# Fitting a minibinder to a HEPN domain

A tyrosine sat in the middle of this binding site, on a helix rich in aromatic residues, with a ring to pack against and a hydroxyl available for hydrogen bonding. It belonged to the target, a bacterial RiboL-PSP-HEPN domain-containing protein.

Target sequence: MEHKLIRTRSIIEDCQQHLDNTNSRNSIVEFYFTQYILIVLCAEVQEKIYQIVERRASTTRDVEIKNYVVSSVQRILRSVKKGEIAGFLGLFGQHIKEKLDTFLSEEEITIYNSAVEQRHNVAHKQGAQITFNELIKAVDIADKLVDSIYKALLCKKLI

Starting minibinder, 93 residues: DDDDDDEEELEELEEEAREIKEDMHEFLKRSVKMVSAFSKDIDDNSGNSDDSPSGKRLFIRMMRAFKEAFEELYDEYIELQREIERVEERRDD

That tyrosine, Tyr36, met the binder's second helix, while the first helix ran past the target's Tyr32, between His18 and a loop around His124. Every structure and outcome here came from computation, with nothing measured in an assay.

## Along the first helix

Trial 1 tested R30N with R86E, and predicted binding worsened. The binder's Arg30 had hydrogen-bonded to the target backbone at Val122 and Lys125 and rested against Tyr32 and Gln126. The shorter asparagine kept only a backbone hydrogen bond to Tyr32. Binder position 86 made no lasting contact either way, so the lost loop contacts were the likelier cause.

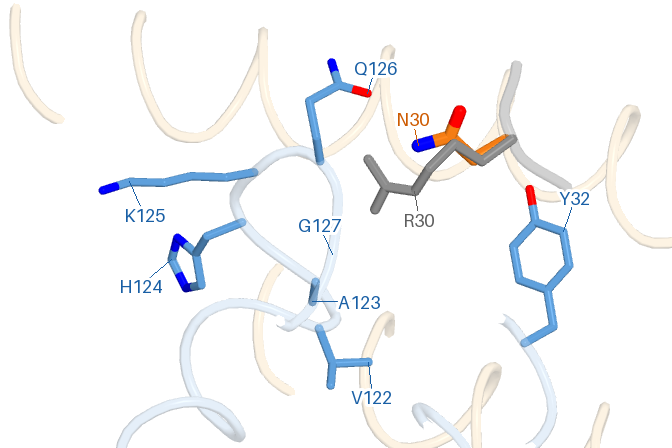
R30N, with the old side chain in gray, the new in orange and target residues, including Tyr32, Val122 and Lys125, in blue. The close-ups each come from a single predicted structure, whose polar contacts are dashed; the text goes by what most predictions agree on, which may be fewer bonds.

In trial 2, R30N with E79I made a poorer predicted binder than the running best, still the starting design. Asn30 again let go of the target loop, while binder position 79 had no stable partner before or after. The repeat pointed toward position 30, though neither trial isolated it.

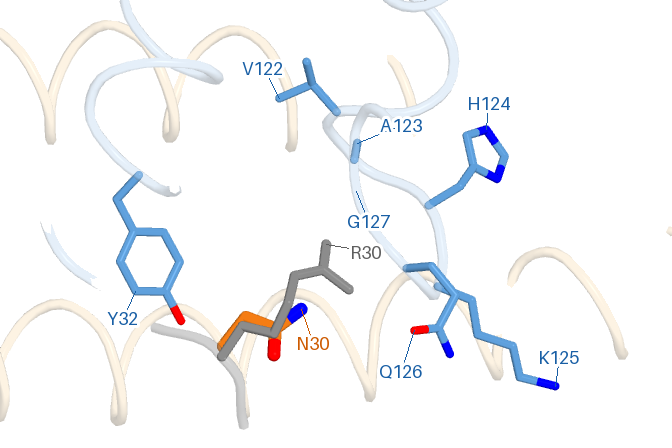
R30N beside the target's Tyr32 and the stretch from Val122 to Gly127.

The computed effect of F27Y, A37K and E76L in trial 3 was strongly negative. Tyr27 touched the target's Ala123 as phenylalanine had, Lys37 pressed against target Ile28 and Val29, which alanine had only grazed, and Leu76 lost faint contact with target His120 and His124. A charge beside nonpolar side chains may have been costly, but the contacts did not explain so large a drop.

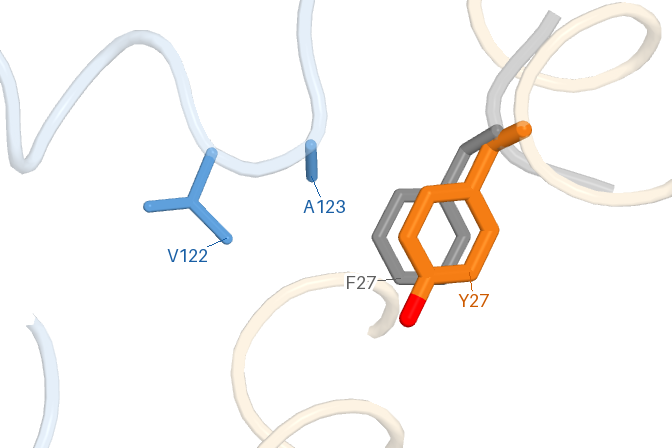
F27Y beside the target's Val122 and Ala123.

For the D41N, I42L and N45F variant of trial 4, predicted affinity held about steady. Asn41 preserved hydrogen bonds to the target's His18 and Ser24 and added one to Thr22. Leu42 brushed target His18, and Phe45 extended its position's contact from target Thr22 to Asn21. The binder's Arg30 and Phe66 lost interactions with target Tyr32, perhaps offsetting these gains, and the starting design stayed.

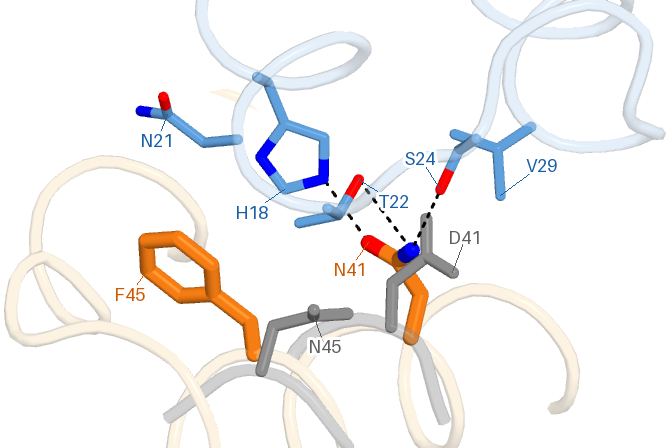
D41N and N45F near the target's His18, Asn21, Thr22 and Ser24.

## Around the target's Tyr36 and His18

Trial 5 incorporated E26G, A65D and E76H, which boosted modelled affinity. On the second helix, Ala65 had simply lain against the target's Tyr36 and Ile39. Aspartate hydrogen-bonded to that tyrosine, touched target Val40 and formed a salt bridge with target Arg7, using polar groups that a methyl cannot pair with. His76 met the target's Arg78, while binder position 26 remained peripheral.

The binder also shifted, moving its Phe27 from target Ala123 to Ile39 and bringing its Ala37 against target Tyr32. Asp65 offered a plausible explanation, but the gain belonged to the set, and all three substitutions entered the running best.

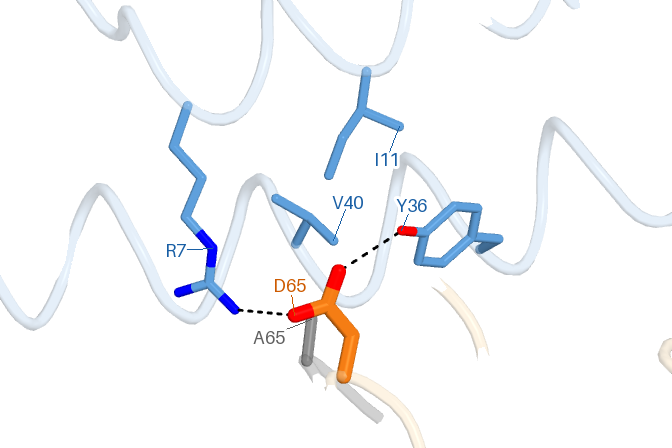
A65D among the target's Arg7, Ile11, Tyr36 and Val40, with the old binder laid onto the new pose.

With S46L and G55S, in trial 6, the binder was expected to bind more tightly. Ser46 had lacked a stable partner, whereas the larger leucine reached the target's Asn21 and Thr22. Gly55 had only skimmed target His18, and serine both leaned on it and hydrogen-bonded to it. Either could have helped by filling out this edge of the interface. Both were carried forward, although the binder's His76 slipped off target Arg78.

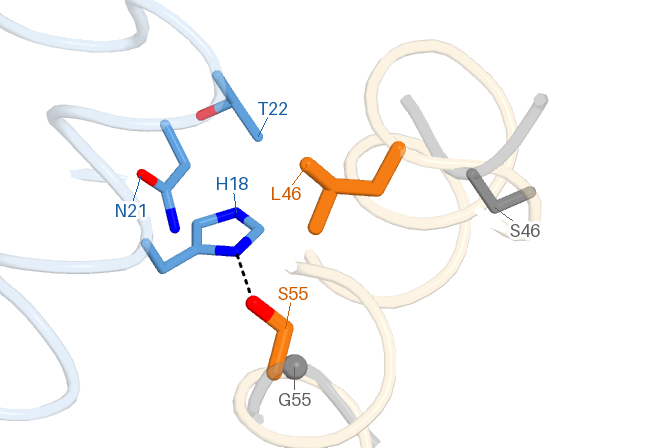
S46L and G55S beside the target's His18, Asn21 and Thr22.

## The face toward the target's Ile39

Trial 7 combined F66E, E68D and A69Q, and computed binding weakened. The binder's Phe66 had covered target Tyr36 and Ile39, a largely nonpolar surface that glutamate hardly reached. Shortening Glu68 to aspartate broke its salt bridge with target Arg7. Gln69 gained contact with target Ile39 and a hydrogen bond to Arg119, apparently too little to compensate.

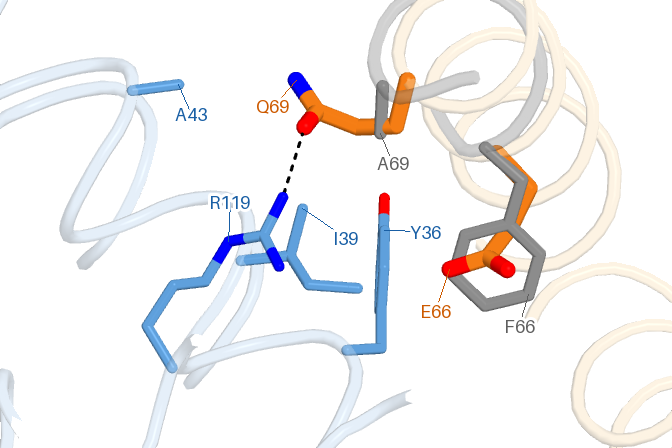
A69Q and F66E near the target's Tyr36, Ile39 and Arg119.

Relative to the running best, L73M and E83I in trial 8 gave a roughly equivalent predicted binder. Neither second-helix position engaged the target consistently before or after, which probably explained the indifference. Neither substitution was kept.

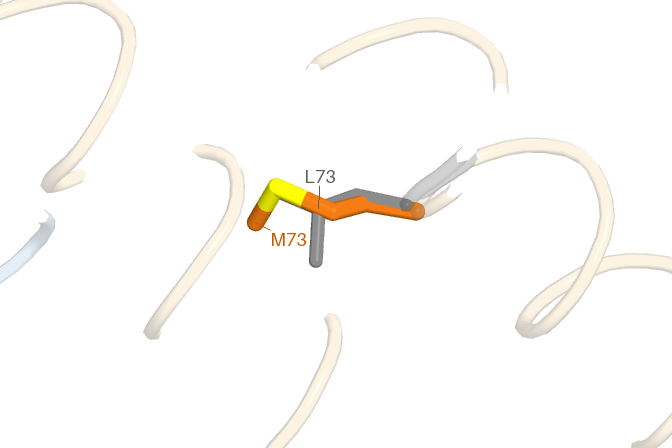
L73M, with no target residue close enough to be drawn.

In trial 9, the modelled effect of F27R and M34E was severely negative. Phe27 had nestled against the target's Ile39 and Val122, and Met34 against its Tyr32 and Gln35. The variant could not be placed reliably on the target, so its contacts were unknown. Charged groups are costly to strip of water, and these positions probably needed their nonpolar side chains.

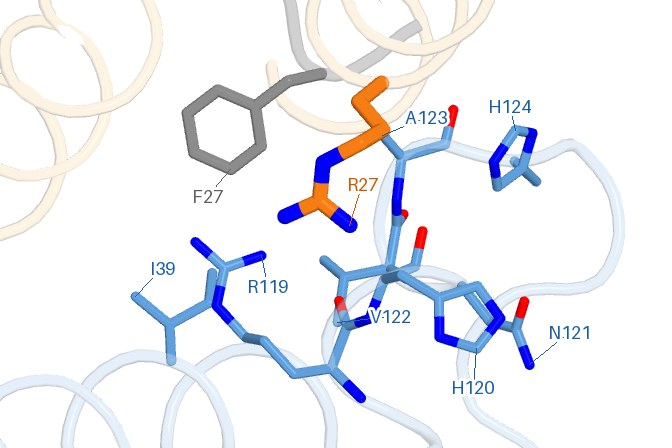
F27R laid onto the earlier design's pose, near the target's Ile39, Val122 and Ala123.

## The target's flanking loops

For trial 10's N45K and M63K variant, expected affinity was little changed. Lys45 kept asparagine's contact with target Thr22 and added a hydrogen bond to Ser24, while binder position 63 stayed out of contact. Elsewhere, the binder's Arg57 gained a salt bridge to target Asp14, but its Asp23 lost a hydrogen bond to target His124. The exchanges seemed to balance, and the running best stood.

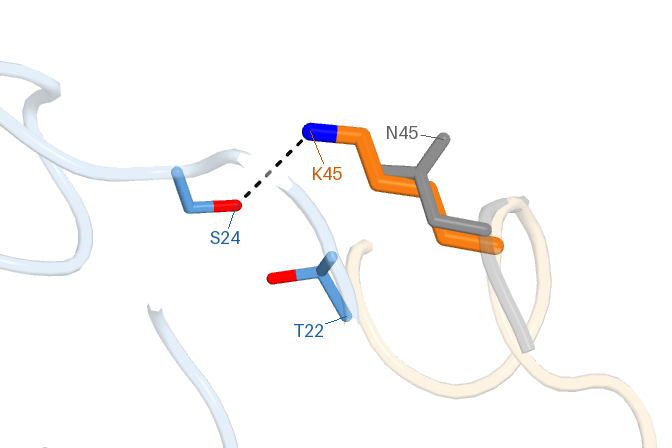
N45K beside the target's Thr22 and Ser24.

Introducing K33Q and D51N in trial 11 did not appreciably alter predicted affinity. Gln33 settled against the target's Tyr32, which lysine had only brushed, and Asn51 touched target Asn21 just as aspartate had. Neither charge appeared essential, and the pair was not adopted.

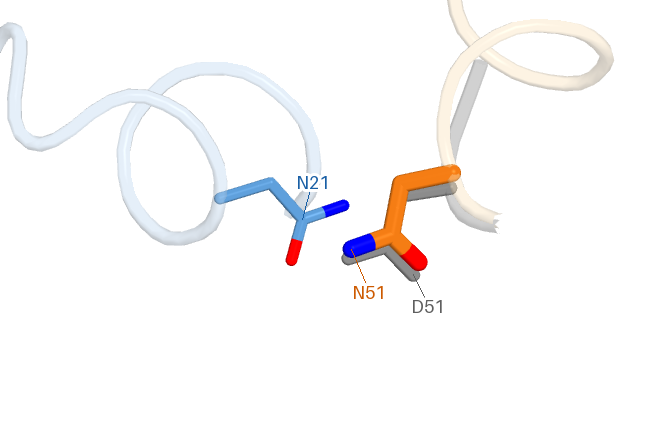
D51N beside the target's Asn21.

With R30N and N45H, trial 12's binder was expected to bind about as tightly as the running best, which stayed in place. Arg30 had been hydrogen-bonding to the target backbone at His124 and Lys125, and this time asparagine reached that backbone too, at Val122 and His124. His45 maintained contact with target Thr22. The shifted pose may have let a shorter side chain hold the loop that it had missed in trials 1 and 2.

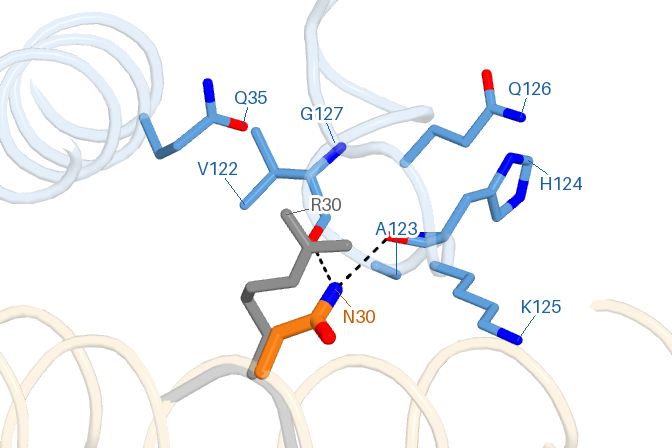
R30N near the target's Val122, His124 and Lys125.

## Across the target's helices

The predicted effect of A37I and M62Y in trial 13 was sharply negative. Ala37 had sat against the target's Tyr32, and Met62 against its Tyr36, with a backbone hydrogen bond as well. No trustworthy arrangement emerged for the variant. Both substitutions added bulk where the proteins already met, so crowding was a reasonable guess, though neither could be blamed alone.

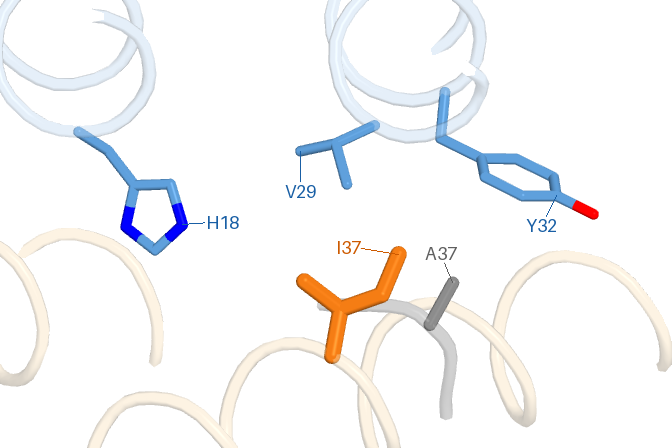
A37I near the target's His18, Val29 and Tyr32.

For the K33E, D41S and N45K variant of trial 14, computed affinity stayed about level. Asp41 had hydrogen-bonded to the target's His18, Thr22 and Ser24, and serine retained only the bond to His18, suggesting that the rest was dispensable here. Binder position 33 still grazed target Tyr32, and position 45 still touched target Thr22. The running best was retained.

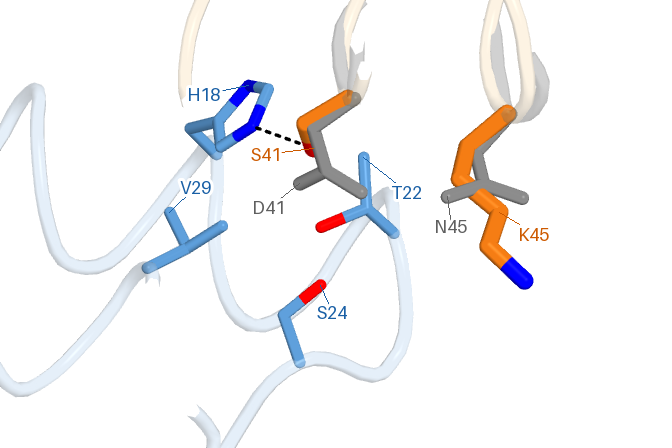
D41S and N45K near the target's His18, Thr22 and Ser24.

Incorporating L58V, R61F and M62L in trial 15 reduced modelled affinity. Val58 kept contact with the target's Asp14 and Cys15 and added Phe33, and Leu62 preserved methionine's interactions with target Tyr36. Phe61 still lay against target Ile11 but could not reproduce arginine's salt bridge to Asp14 or hydrogen bond to Ser10. That polar loss was the likeliest cause, although contacts elsewhere changed too.

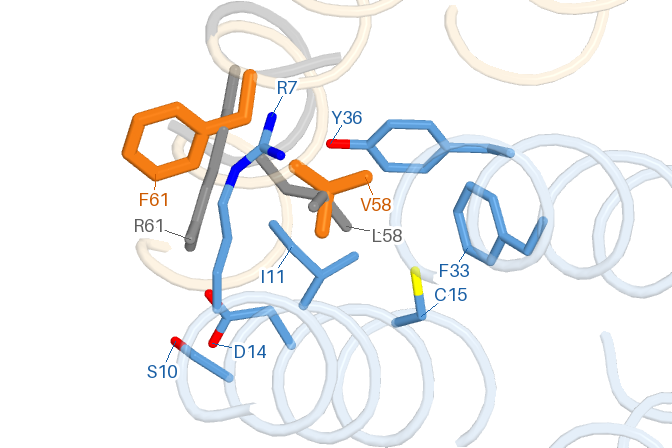
L58V and R61F near the target's Ser10, Ile11, Asp14 and Phe33.

## The whole interface

The overall best was the design from trial 6, carrying E26G, S46L, G55S, A65D and E76H. It was predicted to bind far better than the start.

Final sequence: DDDDDDEEELEELEEEAREIKEDMHGFLKRSVKMVSAFSKDIDDNLGNSDDSPSSKRLFIRMMRDFKEAFEELYDHYIELQREIERVEERRDD

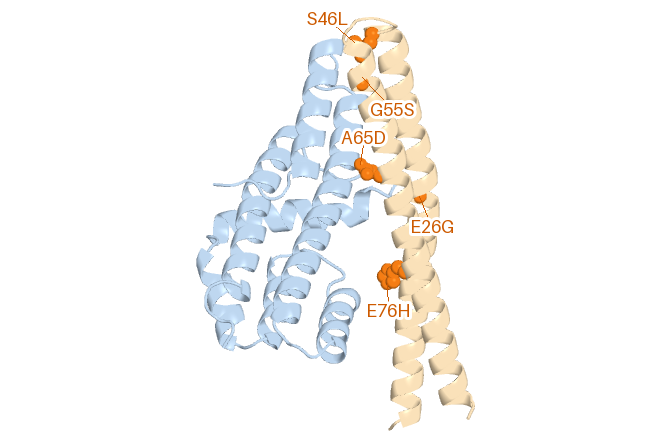
The final complex, with the target in pale blue, the binder in pale orange and side chains that differ from the start as orange spheres.

The predictions favored a nonpolar center, with the binder's Phe27, Met34, Met62 and Phe66 covering the target's Tyr32, Tyr36, Ile39 and Val122, and a small residue at binder position 37. Beside it, they favored complementary charges: binder Asp65 and Glu68 facing target Arg7, and binder Arg61 facing target Asp14. At the edges, they preferred binder Leu46 and Ser55 together near target Thr22 and His18, and a polar side chain at binder position 30 able to reach the loop backbone.

Binder positions 33, 41, 45 and 51 tolerated the replacements tried. The changes to avoid, each seen only in combination with others, were charges in the nonpolar center, extra bulk at binder positions 37 and 62, and loss of the salt bridges to the target's Arg7 and Asp14.